User: A binder has to cover greasy side chains without burying charged and polar ones unpartnered, and this site on phosphoribosylpyrophosphate synthetase from Flavobacteriales has all three kinds.

The target sequence is: MNLQDLRKFDTVVEAQAALRESGYAEEFDTKEGKVYALSSQKEYQPEELKIVADARFEGMSNPSDNMVLYVIEAKDGVKGTMLDNMGGSESAQDPELLKKIPMDKNEGSK

The starting 65-residue minibinder is: SISLEGKKQLKREVKEYVKVFGNSKNPDKILKILEEIIDEAVDAGGTYYEIYLKIRKVIFYLERQ

A model of the two together, with the target as the first chain:
């Protein structure tokens, strides 16, 4: 799958399923100052990761109900996604930690 | 706040999520539990992605048991 096609999906689950088929099968979460791979239980420092794409998904009930899906590659070759709820409610992830994750998508999208 | 069509779509997305990303030995049991949680969250006025994120956390909790 071409990562630039990520925004064509209507729902976040459809996008995650397509990304899994392209090798992005891990899910990352932030907790207590660390980035956590949910399947492997491995902990990452933010500099060990890079965000290579993102997409925003609007909720079906409210235009302010937004989700951002980050596509992530780790230095150890692990690929996955991270979900964050932006808008209508508090953030699902630690914003200070997210700031530290390098964004590499500029090389592919600008 | 979520419509009837939005609630149906949410249940479909949760089912797809469990199928694709779940690691449960008994996905039908998980899905029945999740349907009740969705109904309660909708009745409480939750929005689509607020409920989806709650469901994701519940799935990971249940799968570790």
């Amino acid at each position: 799958m071409n990562l630039q096609d990520l925004r064509k999906f209507d729902t976040v689950v459809e996008a995650q399923a397509a990304l899994r088929e392209s090798g992005y099968a891990e899910e990352f979460d932030t907790k207590e100052g660390k980035v956590y791979a949910l399947s492997s239980q491995k902990e990452y420092q933010p500099e060990e990761l890079k965000i290579v794409a993102d997409a925003r998904f609007e909720g079906m009930s409210n235009p302010s109900d937004n989700m951002v899906l980050y596509v992530i590659e780790a230095k150890d070759g692990v690929k996955g996604t991270m979900l964050d709820n932006m808008g209508g409610s508090e953030s699902a992830q630690d914003p200070e930690l997210l700031k530290k994750i390098p964004m590499d998508k500029n090389e592919g999208s600008k | 706040s979520i419509s009837l069509e939005g609630k149906k779509q949410l249940k479909r997305e949760v089912k797809e999520y469990v199928k694709v990303f779940g690691n449960s030995k008994n996905p039908d049991k998980i899905l029945k539990i999740l349907e009740e949680i969705i109904d309660e969250a909708v009745d409480a006025g939750g929005t689509y992605y607020e409920i989806y994120l709650k469901i994701r956390k519940v799935i990971f909790y249940l799968e570790r048991q």

Reply: Every structure and binding effect here is computed rather than measured. The starting binder has no reliably predicted placement on the target. It serves as the parent, the best design so far, until a variant beats it.

User: Give a verdict on E16S, Y17Q, Y48Q and R64K together: tighter, looser or the same?

Reply: Looser, by prediction. Neither design docks convincingly, so contacts cannot explain the drop.

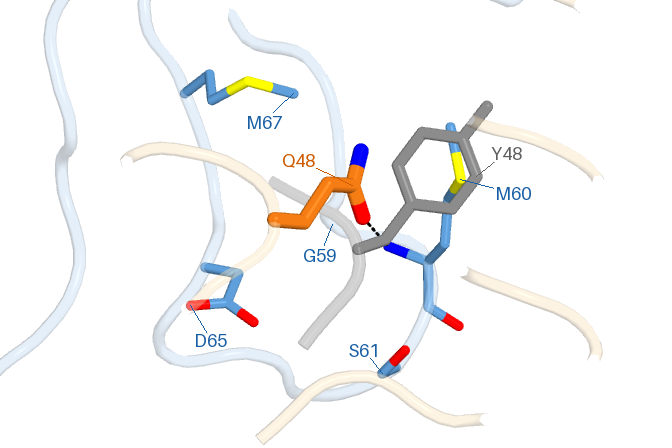
Binder swap Y48Q near target Met60, Asp65 and Met67, with the old side chain gray, the new one orange and target residues blue. In every panel, a dashed line is a polar contact in that particular model; the text counts only contacts that most of the models share.

User: What is the net effect of Y48W with Y52I?

Reply: A predicted loss in binding. Both change aromatics in the binder's third helix, but its placement stays uncertain and the cause unclear.

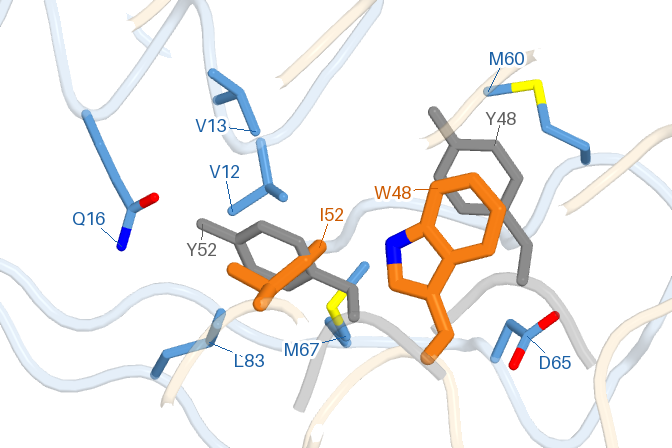
Binder swaps Y52I and Y48W near target Val12, Val13, Gln16 and Met67.

User: Tell me whether S1L, E13P, F21L and R64K affect binding.

Reply: They seem to: predicted binding weakens. Proline may disrupt the binder's first helix, though there is still no trustworthy interface to inspect.

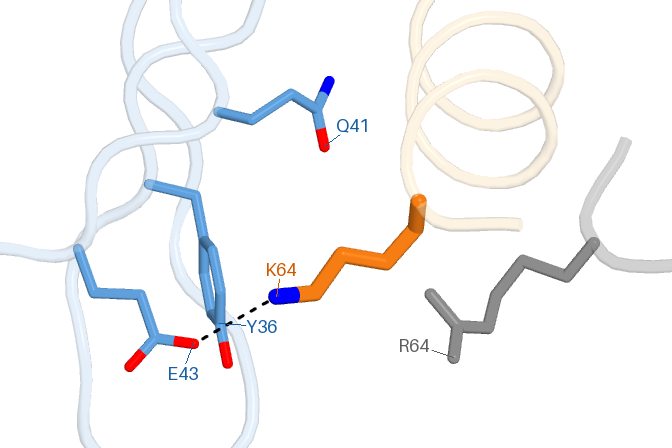
Binder swap R64K near target Tyr36, Gln41 and Glu43, with the old binder overlaid on the new pose.

User: Is the variant with E5R, E13D, Y48F and L53K an improvement?

Reply: Yes, a predicted improvement, and it becomes the parent. A definite interface appears. Binder Phe48 rests against target Val12 and Met67, its backbone hydrogen-bonding to Asp65. Binder Lys53 forms a salt bridge with target Asp29 and a hydrogen bond to the Ser91 backbone, neither possible for a leucine side chain. Binder Asp13 meets target Val13, while binder Arg5 only grazes target Met60. The four swaps share the credit.

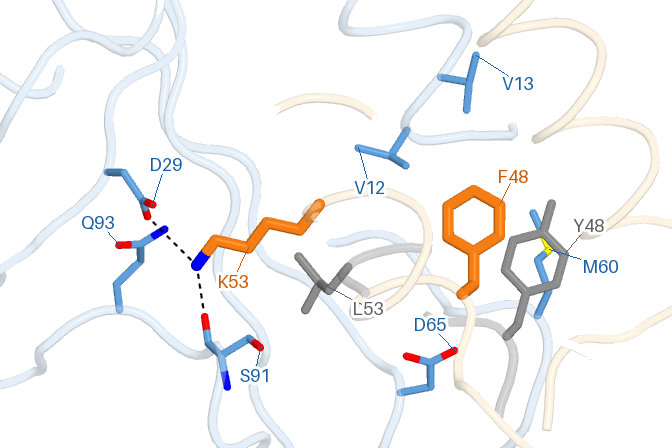
Binder swaps Y48F and L53K near target Val12, Asp29, Asp65 and Ser91.

User: Should I expect T47K to boost binding?

Reply: No, expect a steep decline, with no dependable docking left. Binder Thr47, in the loop before the third helix, nestles against target Asp65 and hydrogen-bonds to it. Lysine offers the complementary charge but is probably too long to replace that close contact.

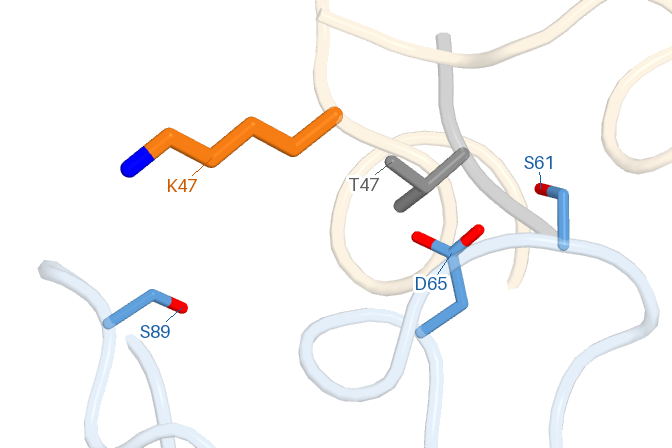
Binder swap T47K near target Ser61, Asp65 and Ser89.

User: What is the verdict on S3I, F48L, Y49L and K53L?

Reply: Much looser in the prediction, and the placement becomes unreliable. In the parent, binder Ser3 hydrogen-bonds to the target's Met60 backbone, and binder Tyr49 lies across target Met67, Leu83 and nearby residues, bonding to the Ser91 backbone. Those polar side chains go, along with the binder's Phe48 ring and Lys53 charge, so the blame cannot be divided.

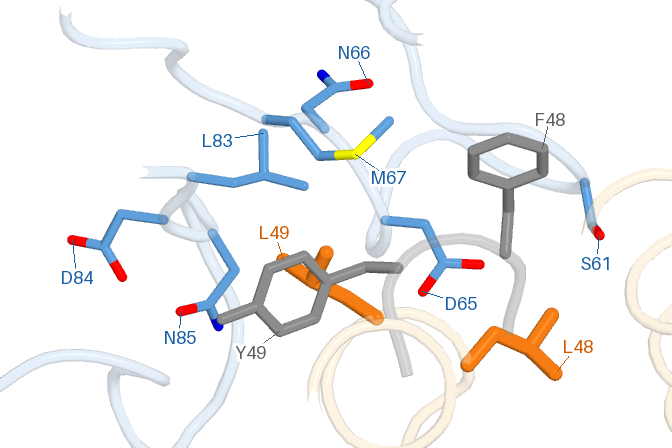
Binder swaps Y49L and F48L near target Asp65, Met67, Leu83 and Asn85.

User: What is the net effect of K8R with E16V?

Reply: A predicted gain, making this the parent. Neither first-helix position touches the target steadily before or after, so the effect is presumably indirect. Binder Tyr17 now meets target Ala17, and binder Asp13 hydrogen-bonds to target Thr11, though it nears the like-charged Glu14. The binder's first two residues lose their bonds to target Ser61.

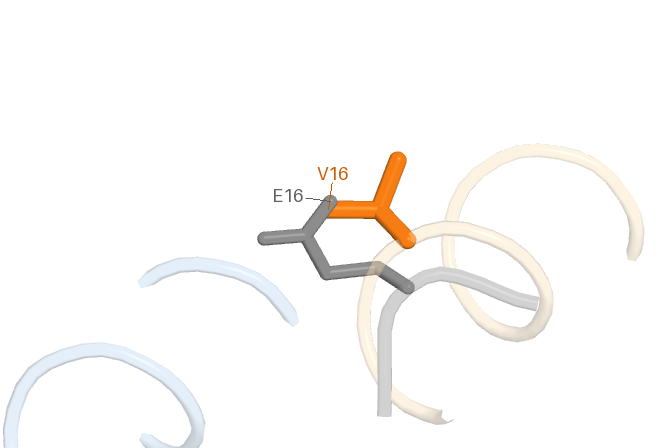
Binder swap E16V, with the old binder overlaid on the new pose and no target residue close enough to draw.

User: Do F21L, F48N and K57R affect binding?

Reply: They seem to: predicted binding weakens sharply, and the docking becomes doubtful. Binder Phe21 only brushes target Arg20, and arginine keeps the charge binder Lys57 offers target Asp29. That leaves F48N the likeliest cause, since a small polar amide poorly replaces a ring against target Val12, Gly59 and Met67.

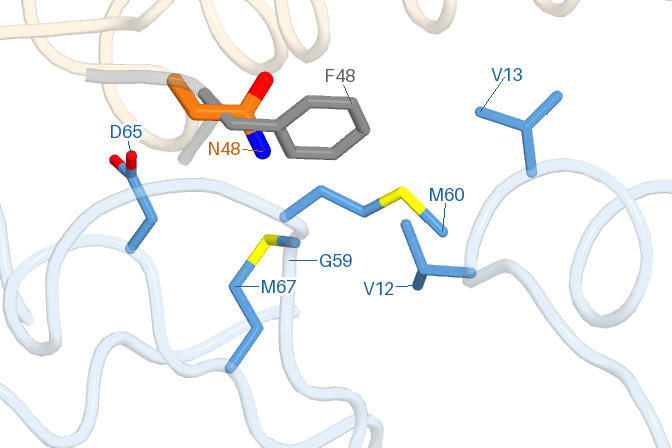
Binder swap F48N near target Val12, Gly59 and Met67.

User: Is the F60A variant an improvement?

Reply: No, it is predicted to be on par, and the parent stays. Binder Phe60, late in the third helix, covers target Ala25, Glu26, Glu27, Leu38 and Ser39, whereas alanine reaches only Leu38. Apparently a plain hydrophobic ring earns little on this partly acidic surface.

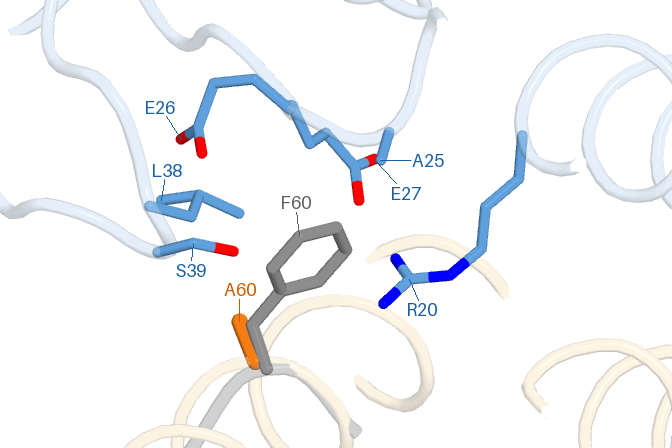
Binder swap F60A near target Ala25, Glu26, Glu27, Leu38 and Ser39.

User: Should I expect a boost from L10E with F60M?

Reply: No, expect a decline. Binder Met60 keeps most of the ring's contacts. Binder Leu10 hardly reaches target Val13; as glutamate it hydrogen-bonds to target Ser61 but approaches Asp65. Binder Asp13 also loses its contacts. Since position 60 tolerates alanine, repulsion between the acids is the more plausible cause.

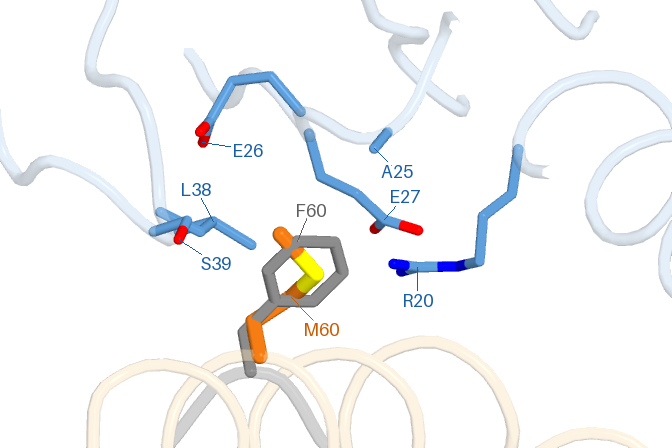
Binder swap F60M near target Glu26, Glu27, Leu38 and Ser39.

User: Tighter, looser or the same for F48N, E50N and F60K?

Reply: Far looser, as modelled, with no credible placement. Binder Glu50's hydrogen bond to target Ser89 is lost, as is the position 60 ring. Asparagine again replaces binder Phe48, which strengthens that suspicion without isolating it.

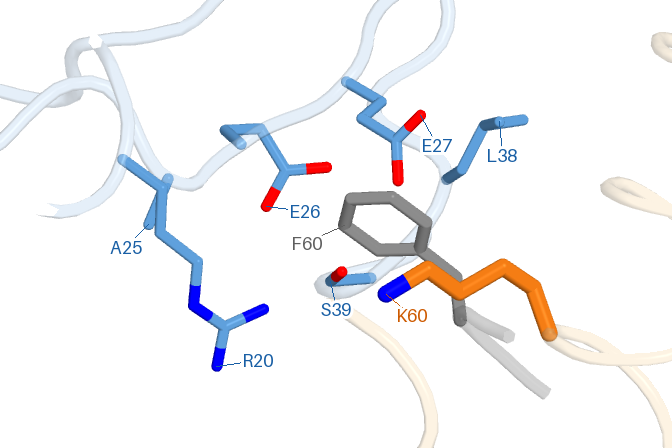
Binder swap F60K near target Glu26, Glu27 and Leu38.

User: What is the net effect of K53F?

Reply: A large predicted loss, and the binder no longer settles reliably. Phenylalanine can neither pair with target Asp29 nor donate a hydrogen bond to the Ser91 backbone. This lone swap suggests that the spot needs a positive, hydrogen-bonding group.

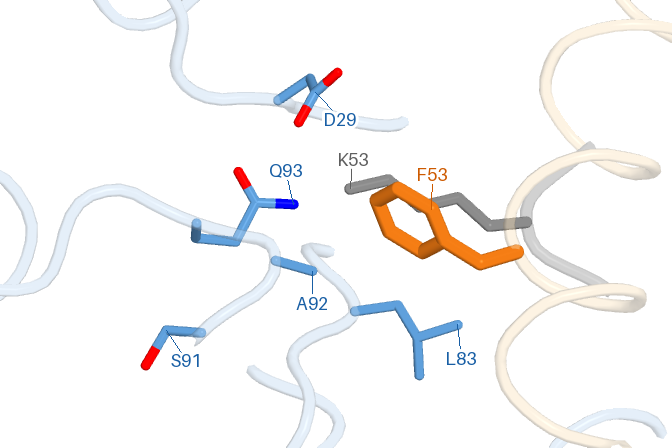
Binder swap K53F near target Asp29, Ser91 and Gln93.

User: Does G6A affect binding?

Reply: It seems to: predicted binding improves, and this becomes the parent. Binder Gly6 scarcely reaches target Met60, while alanine's methyl sits against it and may also steady the first helix. Farther along, binder Tyr17 gains contact with target Arg20, and binder Phe21 with target Arg20 and Glu21.

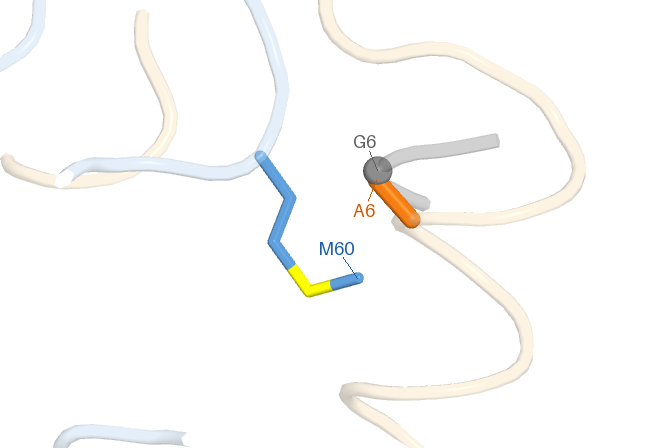
Binder swap G6A beside target Met60.

User: Is the variant with F21K, T47S and F60Y an improvement?

Reply: Yes, by prediction, and it is the new parent. Binder Lys21 keeps phenylalanine's contact with target Glu21 and hydrogen-bonds to its backbone, giving up target Ala17 and Arg20. Binder Ser47 restores the hydrogen bond to target Asp65, which threonine now only skims. Binder Tyr60 retains the ring contacts and adds a bond to the target's Ala25 backbone. These polar bonds plausibly help together, although binder Lys57 loses its salt bridge to target Asp29.

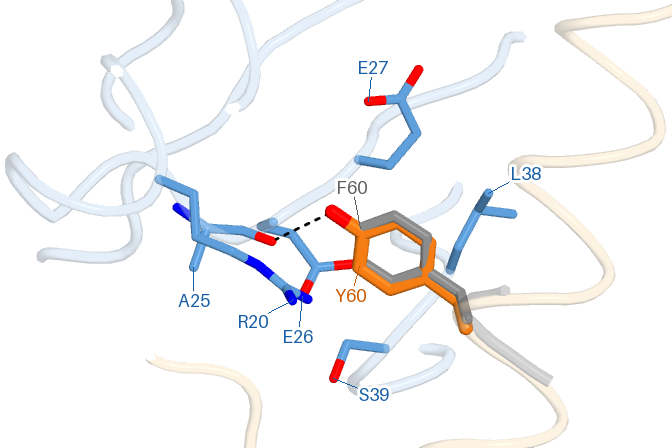
Binder swap F60Y near target Ala25, Glu26, Glu27, Leu38 and Ser39.

User: Should I expect K21F with E50Q to boost binding?

Reply: No, expect a steep decline. Binder Phe21 loses lysine's hydrogen bond and hardly meets target Glu21, while binder Tyr17 and Val20 shed contacts too. Binder Gln50 drops glutamate's bond to target Ser89 and merely grazes Ser91. Earlier parents tolerate Phe21, which hints at E50Q, but neither is isolated.

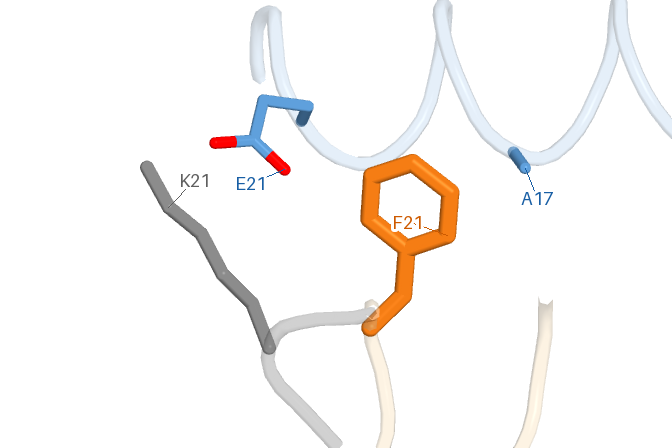
Binder swap K21F near target Ala17 and Glu21, with the old binder overlaid on the new pose.

User: Give a verdict on D13G, S47K, Y60L and R64Q.

Reply: Much looser, the prediction says. Each swap removes a hydrogen bond to the target: position 13 with Thr11, 47 with Asp65, 60 with Ala25 and 64 with Gln41. Binder Leu60 reaches only target Leu38, and binder Gln64 has no steady partner. Lysine at 47 is already costly alone, and glycine may loosen the first helix.

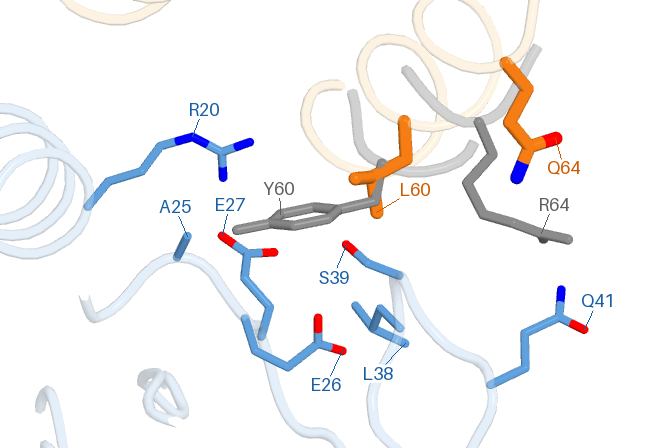
Binder swaps Y60L and R64Q near target Ala25, Leu38, Ser39 and Gln41.

User: What is the net effect of Y52L with Y60A?

Reply: A large predicted loss. Binder Tyr52 spans target Val12, Val13, Gln16 and Leu83 and hydrogen-bonds to Gln16; leucine keeps only Val13 and Leu83. Binder Ala60 again reaches just target Leu38. New bonds from binder Tyr17 to target Glu27 and binder Arg56 to target Thr81 do not compensate. The earlier neutral F60A points toward position 52, though tyrosine at 60 may contribute more than phenylalanine.

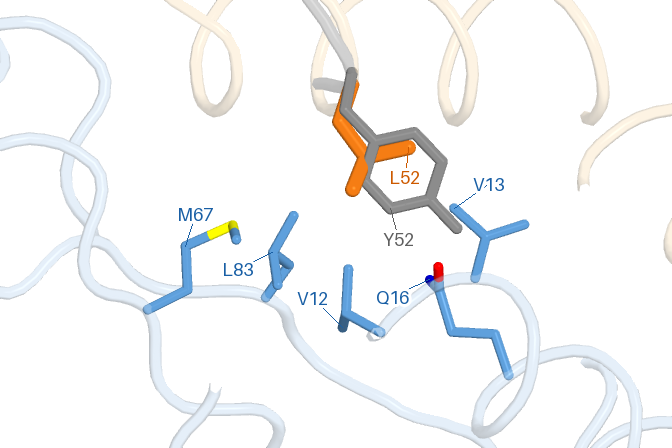
Binder swap Y52L near target Val12, Val13, Gln16 and Leu83.

User: Which design is best overall?

Reply: The parent carrying E5R, G6A, K8R, E13D, E16V, F21K, T47S, Y48F, L53K and F60Y. It docks confidently and is predicted to bind far better than the start.

Its sequence is: SISLRAKRQLKRDVKVYVKVKGNSKNPDKILKILEEIIDEAVDAGGSFYEIYKKIRKVIYYLERQ

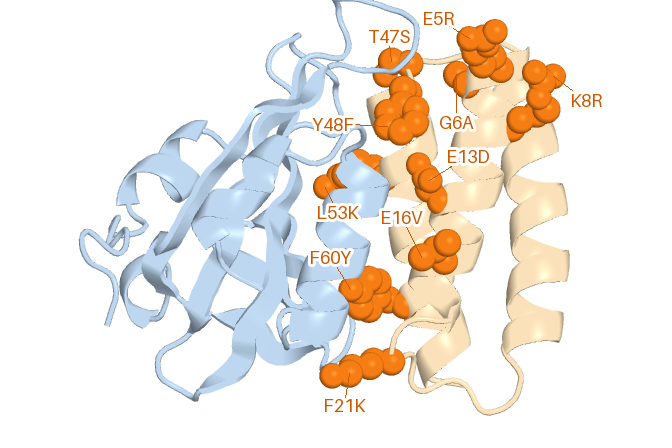
The final complex, with the target pale blue, the binder pale orange and side chains that differ from the start as orange spheres.

User: What does this target want from a binder?

Reply: The predictions favor an aromatic core on the binder's third helix, with Phe48, Tyr49 and Tyr52 covering target Val12, Val13, Met67 and Leu83, though none is tested alone. Single swaps give firmer support to binder Lys53 opposite target Asp29, a short hydroxyl side chain at 47 beside target Asp65, and alanine over glycine at 6 against target Met60.

Around that core, they favor polar partners: binder Glu50 for target Ser89, Lys21 for Glu21, Tyr60 for the Ala25 backbone and Arg64 for Gln41. Binder Tyr17 lies along target Gln16, Ala17 and Arg20. Binder Arg56 and Glu63 form salt bridges with target Glu27 and Arg20, respectively, but neither position is varied.

They disfavor lysine at 47 and a hydrophobic ring at 53 and, less certainly, shrinking the core aromatics, neutralizing Glu50 or placing an acid at 10 near target Asp65.